The target, a flagellar protein from Halolactibacillus: MGIDINPLPKQAMLPSTRQIKEPLKPSQTFQSVLQQKKSVLTLTKHAQERMVERNIVLNQEKWQSIATQVEKAKQKGITDSLVLTNEAALVVSAKNQTVITMMDRQEASEKIFTNINGTIIID

The starting design, an 86-residue minibinder: QHYPYFPFKGGDYKKEFEQFMKGFIAFMSDEIRRAKGEKRRRLRRIKRFGKRTRKIFKRSKNVSASTLQDYPNQLIFLTENVLNAQ

Modelled complex:
Amino acid sequence: MGIDINPLPKQAMLPSTRQIKEPLKPSQTFQSVLQQKKSVLTLTKHAQERMVERNIVLNQEKWQSIATQVEKAKQKGITDSLVLTNEAALVVSAKNQTVITMMDRQEASEKIFTNINGTIIID
Amino acid sequence: QHYPYFPFKGGDYKKEFEQFMKGFIAFMSDEIRRAKGEKRRRLRRIKRFGKRTRKIFKRSKNVSASTLQDYPNQLIFLTENVLNAQ
Repeated sequence: MGIDINPLPKQAMLPSTRQIKEPLKPSQTFQSVLQQKKSVLTLTKHAQERMVERNIVLNQEKWQSIATQVEKAKQKGITDSLVLTNEAALVVSAKNQTVITMMDRQEASEKIFTNINGTIIID
Repeated sequence: QHYPYFPFKGGDYKKEFEQFMKGFIAFMSDEIRRAKGEKRRRLRRIKRFGKRTRKIFKRSKNVSASTLQDYPNQLIFLTENVLNAQ
């Protein structure tokens, strides 16, 4: 992930009517940070909606840990994993490296998870 | 293990957050204009979440740097995920 959202990138996302010499617009600075970020995990529409609507926020370190452990689970033949963090429970297809859904821990405590053949705990 | 994320450089992290949000909103507005269908709807949802977050933290006097820092990283993750989806 990009560490600084205010770099001077060489990317040609400038409007066609402008010279590259001009100072980058704020949107172009964000774009340079975005291009440095490559996510291993895909979010379903449903998972994205729950993240936004439930205000589930995990820091970058935790997302990286989740991605690393999901890859290990896939290598062990796990297809569907429950991922537990302090903030949330995630149902992840390790096979497809896709977050299917997520919920806060209170909601998770009231659910029965089926078709899970692996469990990942992230502190 | 700590990984790189959007780090505040030090000093006025609220100002750095605002600069980030300005760039994010401008970028998302451009992308939404170009997008169609479900991609456009997902981008709009992310932009709304960011604008809501910005408004909340603009009014907050006691938000910590660590708490505030998580939101740029989440917005980057959500946006990248929509733009790079297969």

The site combined helices and loops. The binder's first helix lay against target F30 and its neighbours, and its second against target K45 to V52. Its third reached target L34 and the loops around L41 and V57, while its N-terminal loop touched target Q60 and Q64.

All structures and effects on binding described here were computed, not measured. Each mutant was compared with the parent sequence, meaning the best design up to that point.

## Mutant 1: F20I, A26L, R52Y, L83F

Binder F20 rested on target F30 and A26 on target S27, while R52 hydrogen-bonded to the target's V52 backbone and L83 grazed target L34. Scored against the target, this mutant showed a large loss in predicted affinity. It could not be placed reliably, so no single mutation could be blamed.

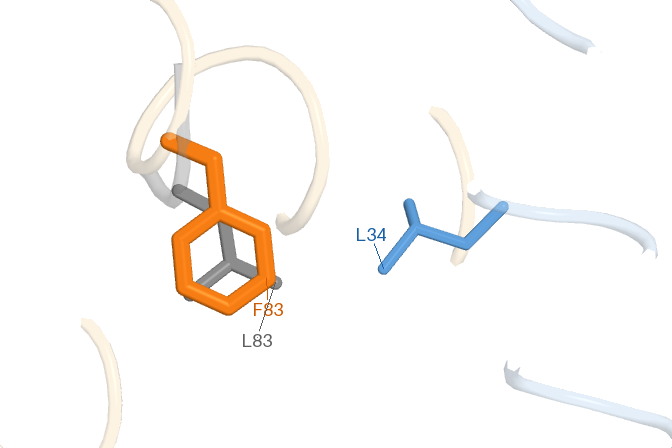
L83F beside target L34, with the old side chain gray, the new one orange and the target blue. The close-ups each come from a single predicted structure, whose polar contacts are dashed; the text counts only contacts that most of the models share.

## Mutant 2: H2P, Q74N

Binder H2, in the N-terminal loop, had no steady contact. Q74, in helix 3, lay against target M51 and V57 and hydrogen-bonded to the I56 backbone. Introducing both mutations gave tighter predicted binding, and this became the parent sequence.

P2 touched target K37. N74 kept the packing but now bonded to target W63 and the L58 backbone. An amide shorter by one carbon may have fitted these partners better, though the proline could also have contributed.

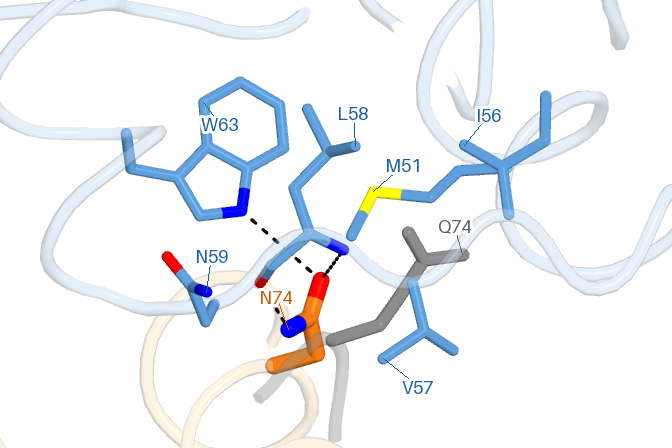
Q74N among target M51, I56, V57, L58 and W63.

## Mutant 3: Q1D, I76L

Binder Q1 touched target V40, and I76, in helix 3, touched target F30 and V33. With these mutations, predicted binding was flat against the parent sequence, which was kept. The D1 backbone bonded to target K37, and L76 met target F30 and L34, apparently trading one hydrophobic contact for a similar one.

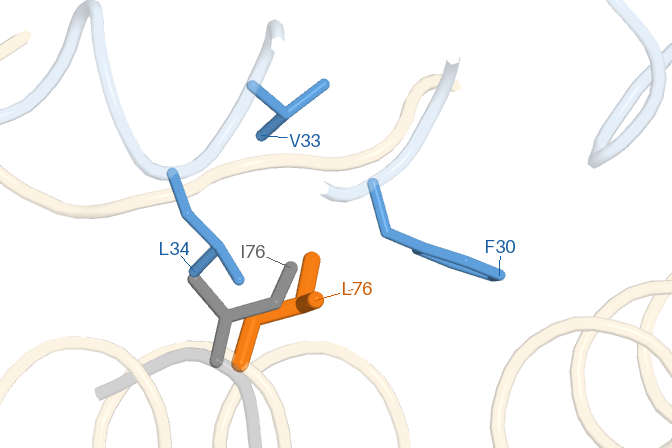
I76L beside target F30, V33 and L34.

## Mutant 4: I46L

Binder I46, in helix 2, leaned on target Q48. The mutant showed a loss in computed affinity. L46 only brushed target Q48 and V52, and binder N81 lost its bond to the target's L41 backbone. Leucine branches farther from the backbone than isoleucine, so shape probably mattered here.

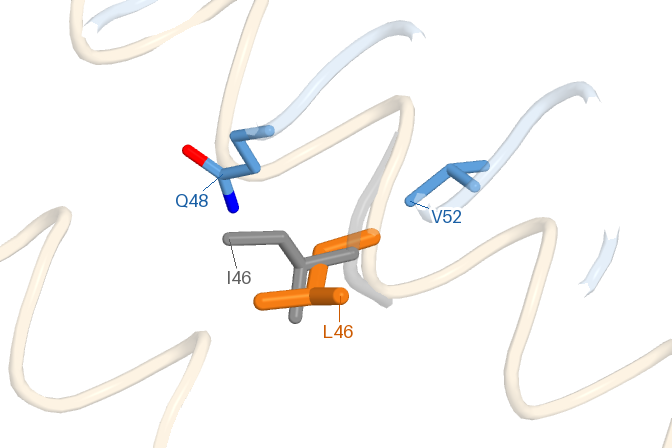
I46L near target Q48 and V52.

## Mutant 5: N74F

Binder N74 packed against target M51 and V57 and bonded to target L58 and W63. Introducing phenylalanine made predicted binding much looser. F74 retained the packing, but its ring could not form those hydrogen bonds, suggesting that this spot favored a compact polar group.

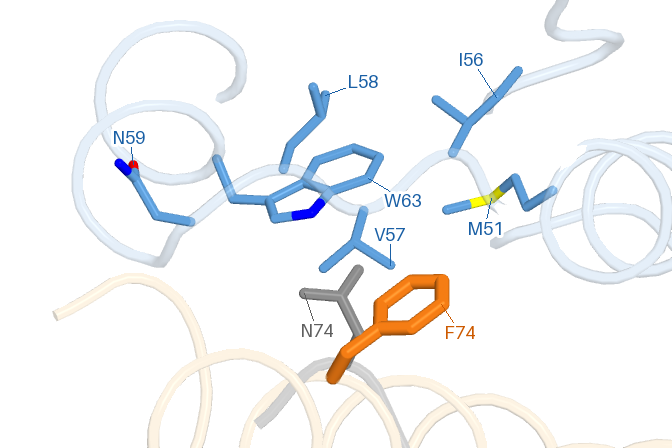
N74F among target M51, V57, L58 and W63.

## Mutant 6: T53L

Binder T53, in helix 2, had no lasting contact with the target. With leucine there, predicted binding rose, and the mutation was carried forward. L53 reached target V57, and binder R52 gained a hydrogen bond to target N55 as binder Y71 lost its own. The longer, nonpolar side chain probably helped by covering the valine.

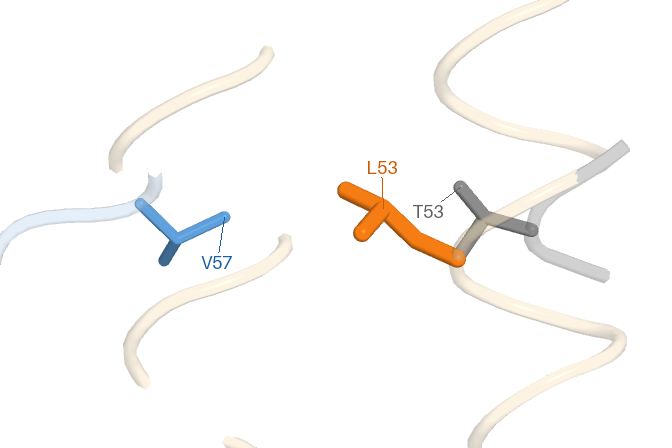
T53L beside target V57.

## Mutant 7: F49Y, I76V

Binder F49, in helix 2, covered target V52 and N55, and I76 touched target F30. The pair brought a loss in predicted affinity. Y49 bonded to target N55, and V76 met target F30, V33 and L34. However, binder R52 lost its bonds to target V52 and N55, and L53 left target V57. The new hydroxyl may have competed with R52, although neither mutation was tested alone.

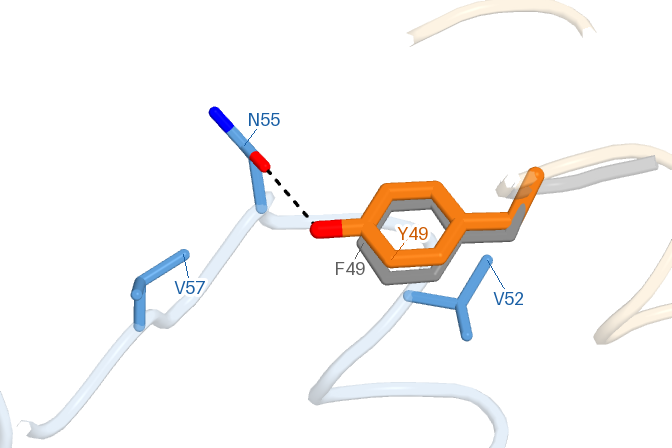
F49Y near target V52, N55 and V57, with the old binder laid onto the new pose.

## Mutant 8: Y5T, D70E

Binder Y5, in the loop, touched target Q60, and D70, in helix 3, touched target N59. Introducing both loosened modelled binding. Those contacts survived and E70 added a bond to the target's Q60 backbone, but binder L53 lost target V57. That loss may have outweighed the new bond.

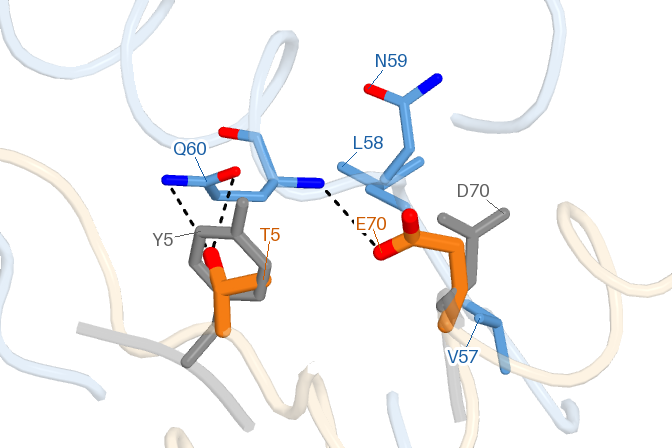
D70E and Y5T near target V57, L58, N59 and Q60.

## Mutant 9: F6I, R45M, D70N, N81Q

Binder F6 touched target V33, R45 formed a salt bridge with target E49, and D70 touched target N59. N81, in helix 3, lay against target T42 and L43 and bonded to the L41 and L43 backbone. Predicted binding went up, and all four mutations entered the parent sequence.

I6, N70 and Q81 kept their predecessors' contacts, while M45 exchanged the salt bridge for packing across target Q48, E49 and V52. Flexible, nonpolar methionine may have suited that helix face, but its share of the gain was not isolated.

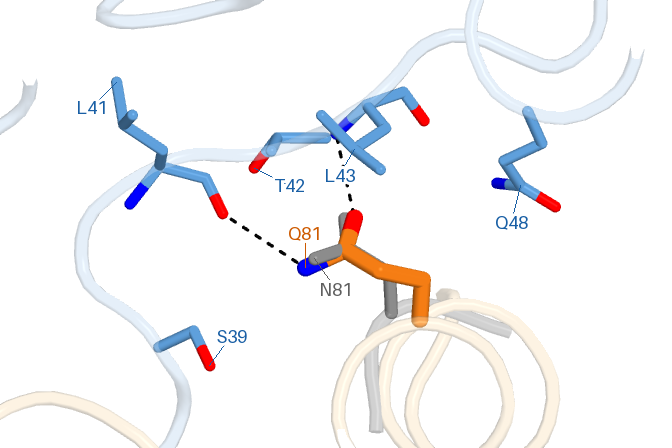
N81Q beside target L41, T42 and L43.

## Mutant 10: Y3F, G23L, M45Q, F49L

Binder Y3 nestled among target S39, L41, W63, Q64 and A67, bonding to the W63 backbone. G23 skimmed target P26 and F30, while M45 and F49 covered target V52 and its neighbours. The mutant showed a large loss in predicted affinity. No dependable pose emerged, leaving open whether lost contacts or added bulk at binder position 23 mattered.

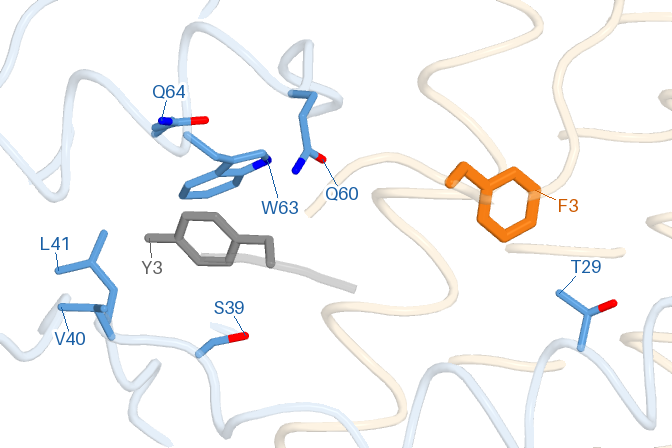
Y3F near target S39, L41, W63 and Q64, with the mutant laid onto the earlier pose.

## Mutant 11: F20A, E38W, R52N, N70Y

Binder F20 touched target F30, E38 paired with target K45, R52 bonded to target V52 and N55, and N70 touched target N59. Introducing these mutations gave far looser predicted binding. The complex was too uncertain for contacts to explain why.

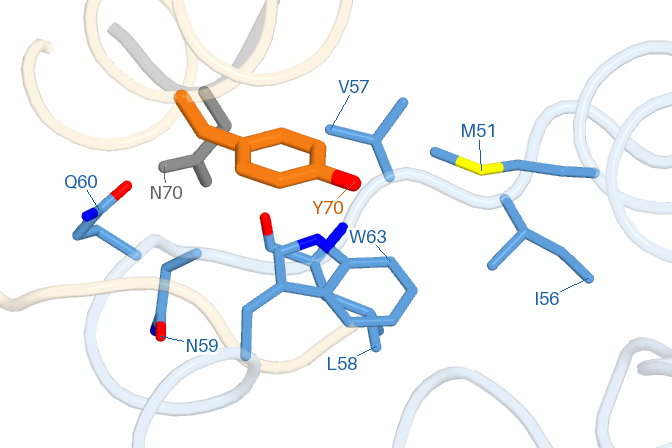
N70Y near target V57, N59 and Q60, with the mutant laid onto the earlier pose.

## Mutant 12: E38D, E80K

Binder E38, in helix 2, formed a salt bridge with target K45 but sat near the like-charged E49. E80, in helix 3, touched target L34 and bonded to target S39. Predicted binding stayed level, and the parent sequence was retained. D38 kept the salt bridge, while K80 kept target L34 and bonded to the Q36 backbone, which may have compensated for leaving S39.

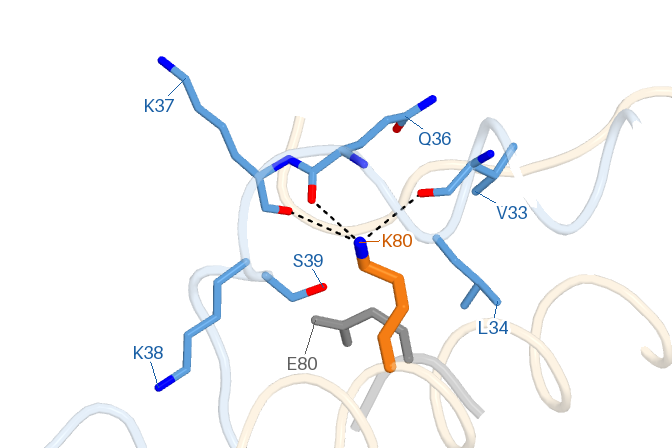
E80K near target L34, Q36 and S39.

## Mutant 13: K9R, F27L, L53R, E80I

Binder K9 had no steady contact, whereas F27, in helix 1, spanned target S27, F30, Q31 and L34. L53 covered target V57, and E80 engaged target L34 and S39. The result was a large loss in computed affinity.

R9 remained unengaged, L27 lost target S27, R53 left target V57 for a bond to N55, and I80 lost the bonds to target S39. Binder R52 also lost its hydrogen bonds. Several losses probably added up.

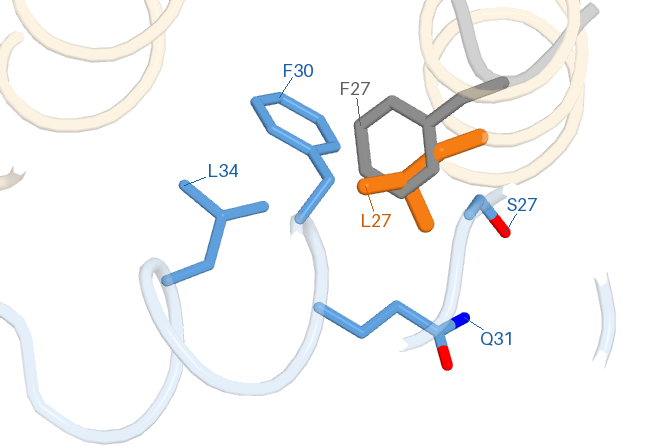
F27L beside target S27, F30, Q31 and L34.

## Mutant 14: P4N, Y5F

In the binder's loop, P4 touched target V33 and Y5 touched target Q60. Introducing both left predicted binding steady, and neither was kept. N4 touched target K37 and bonded to Q60, while F5 took over target V33. The exchange of partners seemed to balance out.

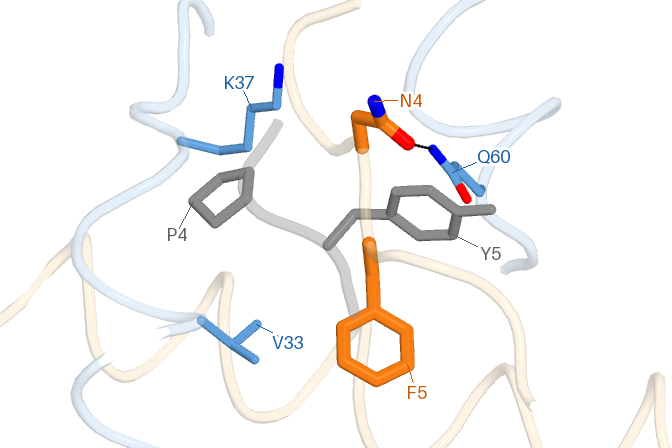
P4N and Y5F near target V33, K37 and Q60, with the old binder laid onto the new pose.

## Mutant 15: Y5F

Binder Y5 rested on target Q60. With this mutation alone, predicted binding was flat against the parent sequence. F5 only grazed target V33 and Q60, while binder Y3 picked up Q60, so the hydroxyl appeared dispensable.

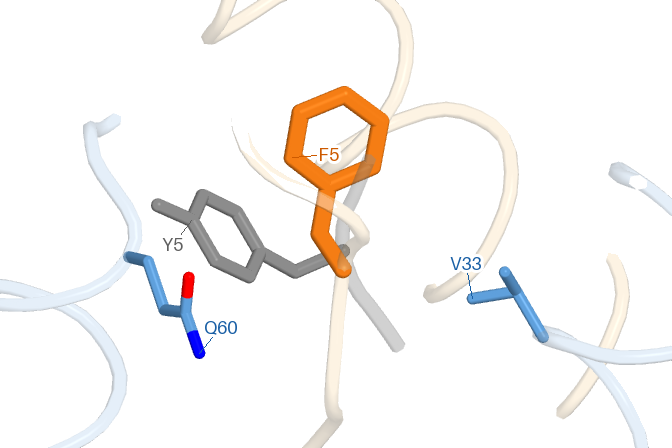
Y5F near target V33 and Q60.

## Mutant 16: F27V, M45F

Binder F27 covered target S27, F30, Q31 and L34, and M45 covered target Q48, E49 and V52. The mutant showed a large loss in modelled affinity. V27 no longer reached target L34, and F45 touched only target E49. Valine was plausibly too short and phenylalanine too rigid, though their effects could not be separated.

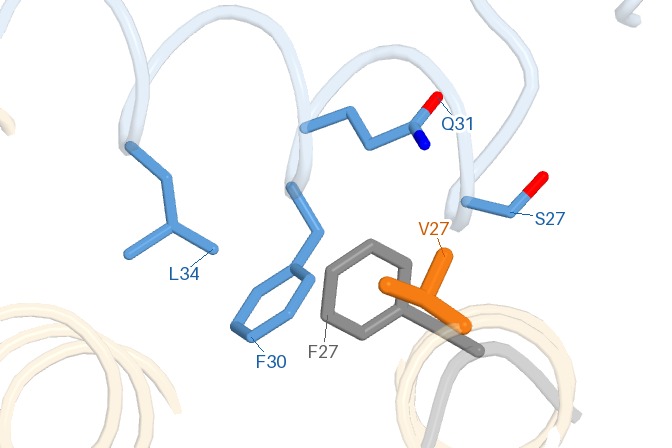
F27V beside target S27, F30, Q31 and L34.

## Mutant 17: S66K, E80K

Binder S66, in helix 3, had no stable contact, while E80 touched target L34 and bonded to S39. Introducing the lysines held predicted binding steady, and the parent sequence stood. K66 found no partner, and K80 again kept target L34 and bonded to the Q36 backbone. Negative charge thus seemed unnecessary at position 80.

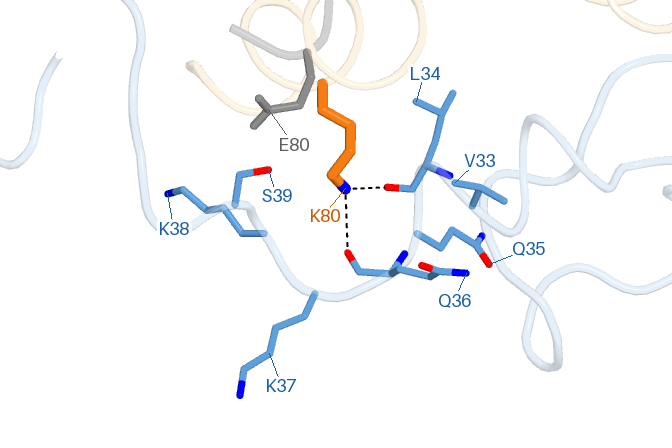
E80K near target L34, Q36 and S39.

## Mutant 18: P4V, F27M, Y71F, E80N

Binder P4 touched target V33, F27 the patch around target F30, Y71 target V57, and E80 target L34 and S39. With these mutations, predicted binding fell below that of the parent sequence. The pose shifted: F71 kept target V57, but V4 only brushed target Q31, and M27 and N80 had no steady contacts. Losing hold around target L34 probably contributed.

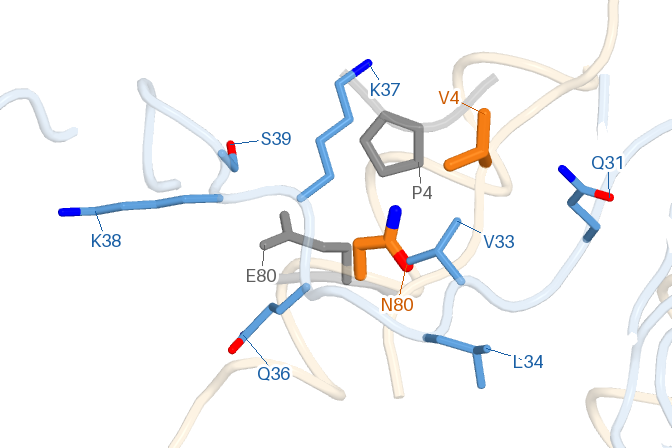
P4V and E80N near target Q31, V33, L34 and S39.

## Mutant 19: P4N

Binder P4 lay against target V33. The mutant showed essentially no change in predicted affinity and was not kept. N4 merely skimmed target Q60, and binder Y3 lost target L41, suggesting that the proline's contact contributed little.

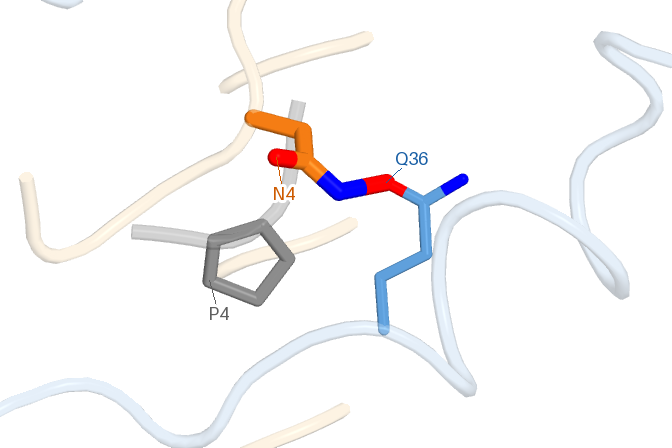
P4N near target Q36, with the old binder laid onto the new pose.

## The final design

Mutant 9 was the best overall, carrying H2P, F6I, R45M, T53L, D70N, Q74N and N81Q. Its predicted binding was far better than the starting design's, and its interface was modelled with confidence.

Final sequence: QPYPYIPFKGGDYKKEFEQFMKGFIAFMSDEIRRAKGEKRRRLRMIKRFGKRLRKIFKRSKNVSASTLQNYPNNLIFLTEQVLNAQ

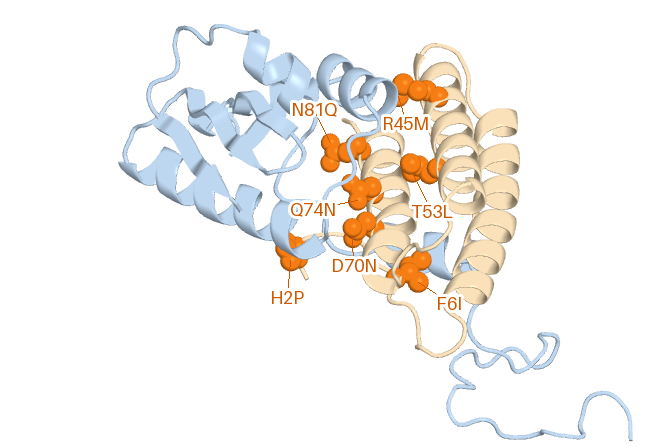
The final complex, with the target pale blue, the binder pale orange and side chains that differ from the start as orange spheres.

The predictions favored hydrophobic cover on two target patches. Around target F30 and L34, binder F27 lay alongside F20, F24, I76 and T79. Around target M51, V52 and V57, the cover came from binder M45, F49, L53, Y71 and L78, with leucine at 53 supported by a single mutation.

They also favored polar groups that reached the target's backbone: a short amide at binder 74 for target L58 (and the W63 side chain), an amide at 81 for target L41 and L43, and arginine at 52 for target V52. Binder Y3 combined broad packing with a bond to target W63, and either acidic residue at 38 paired with target K45. Binder positions 4, 5, 76 and 80 tolerated some substitutions.

The clearest things to avoid were phenylalanine at 74 and, in the background tested, leucine at 46. Every mutant that replaced binder F20, F27, F49 or R52, or lost the contact between L53 and target V57, also had weaker predicted binding, although each carried several mutations.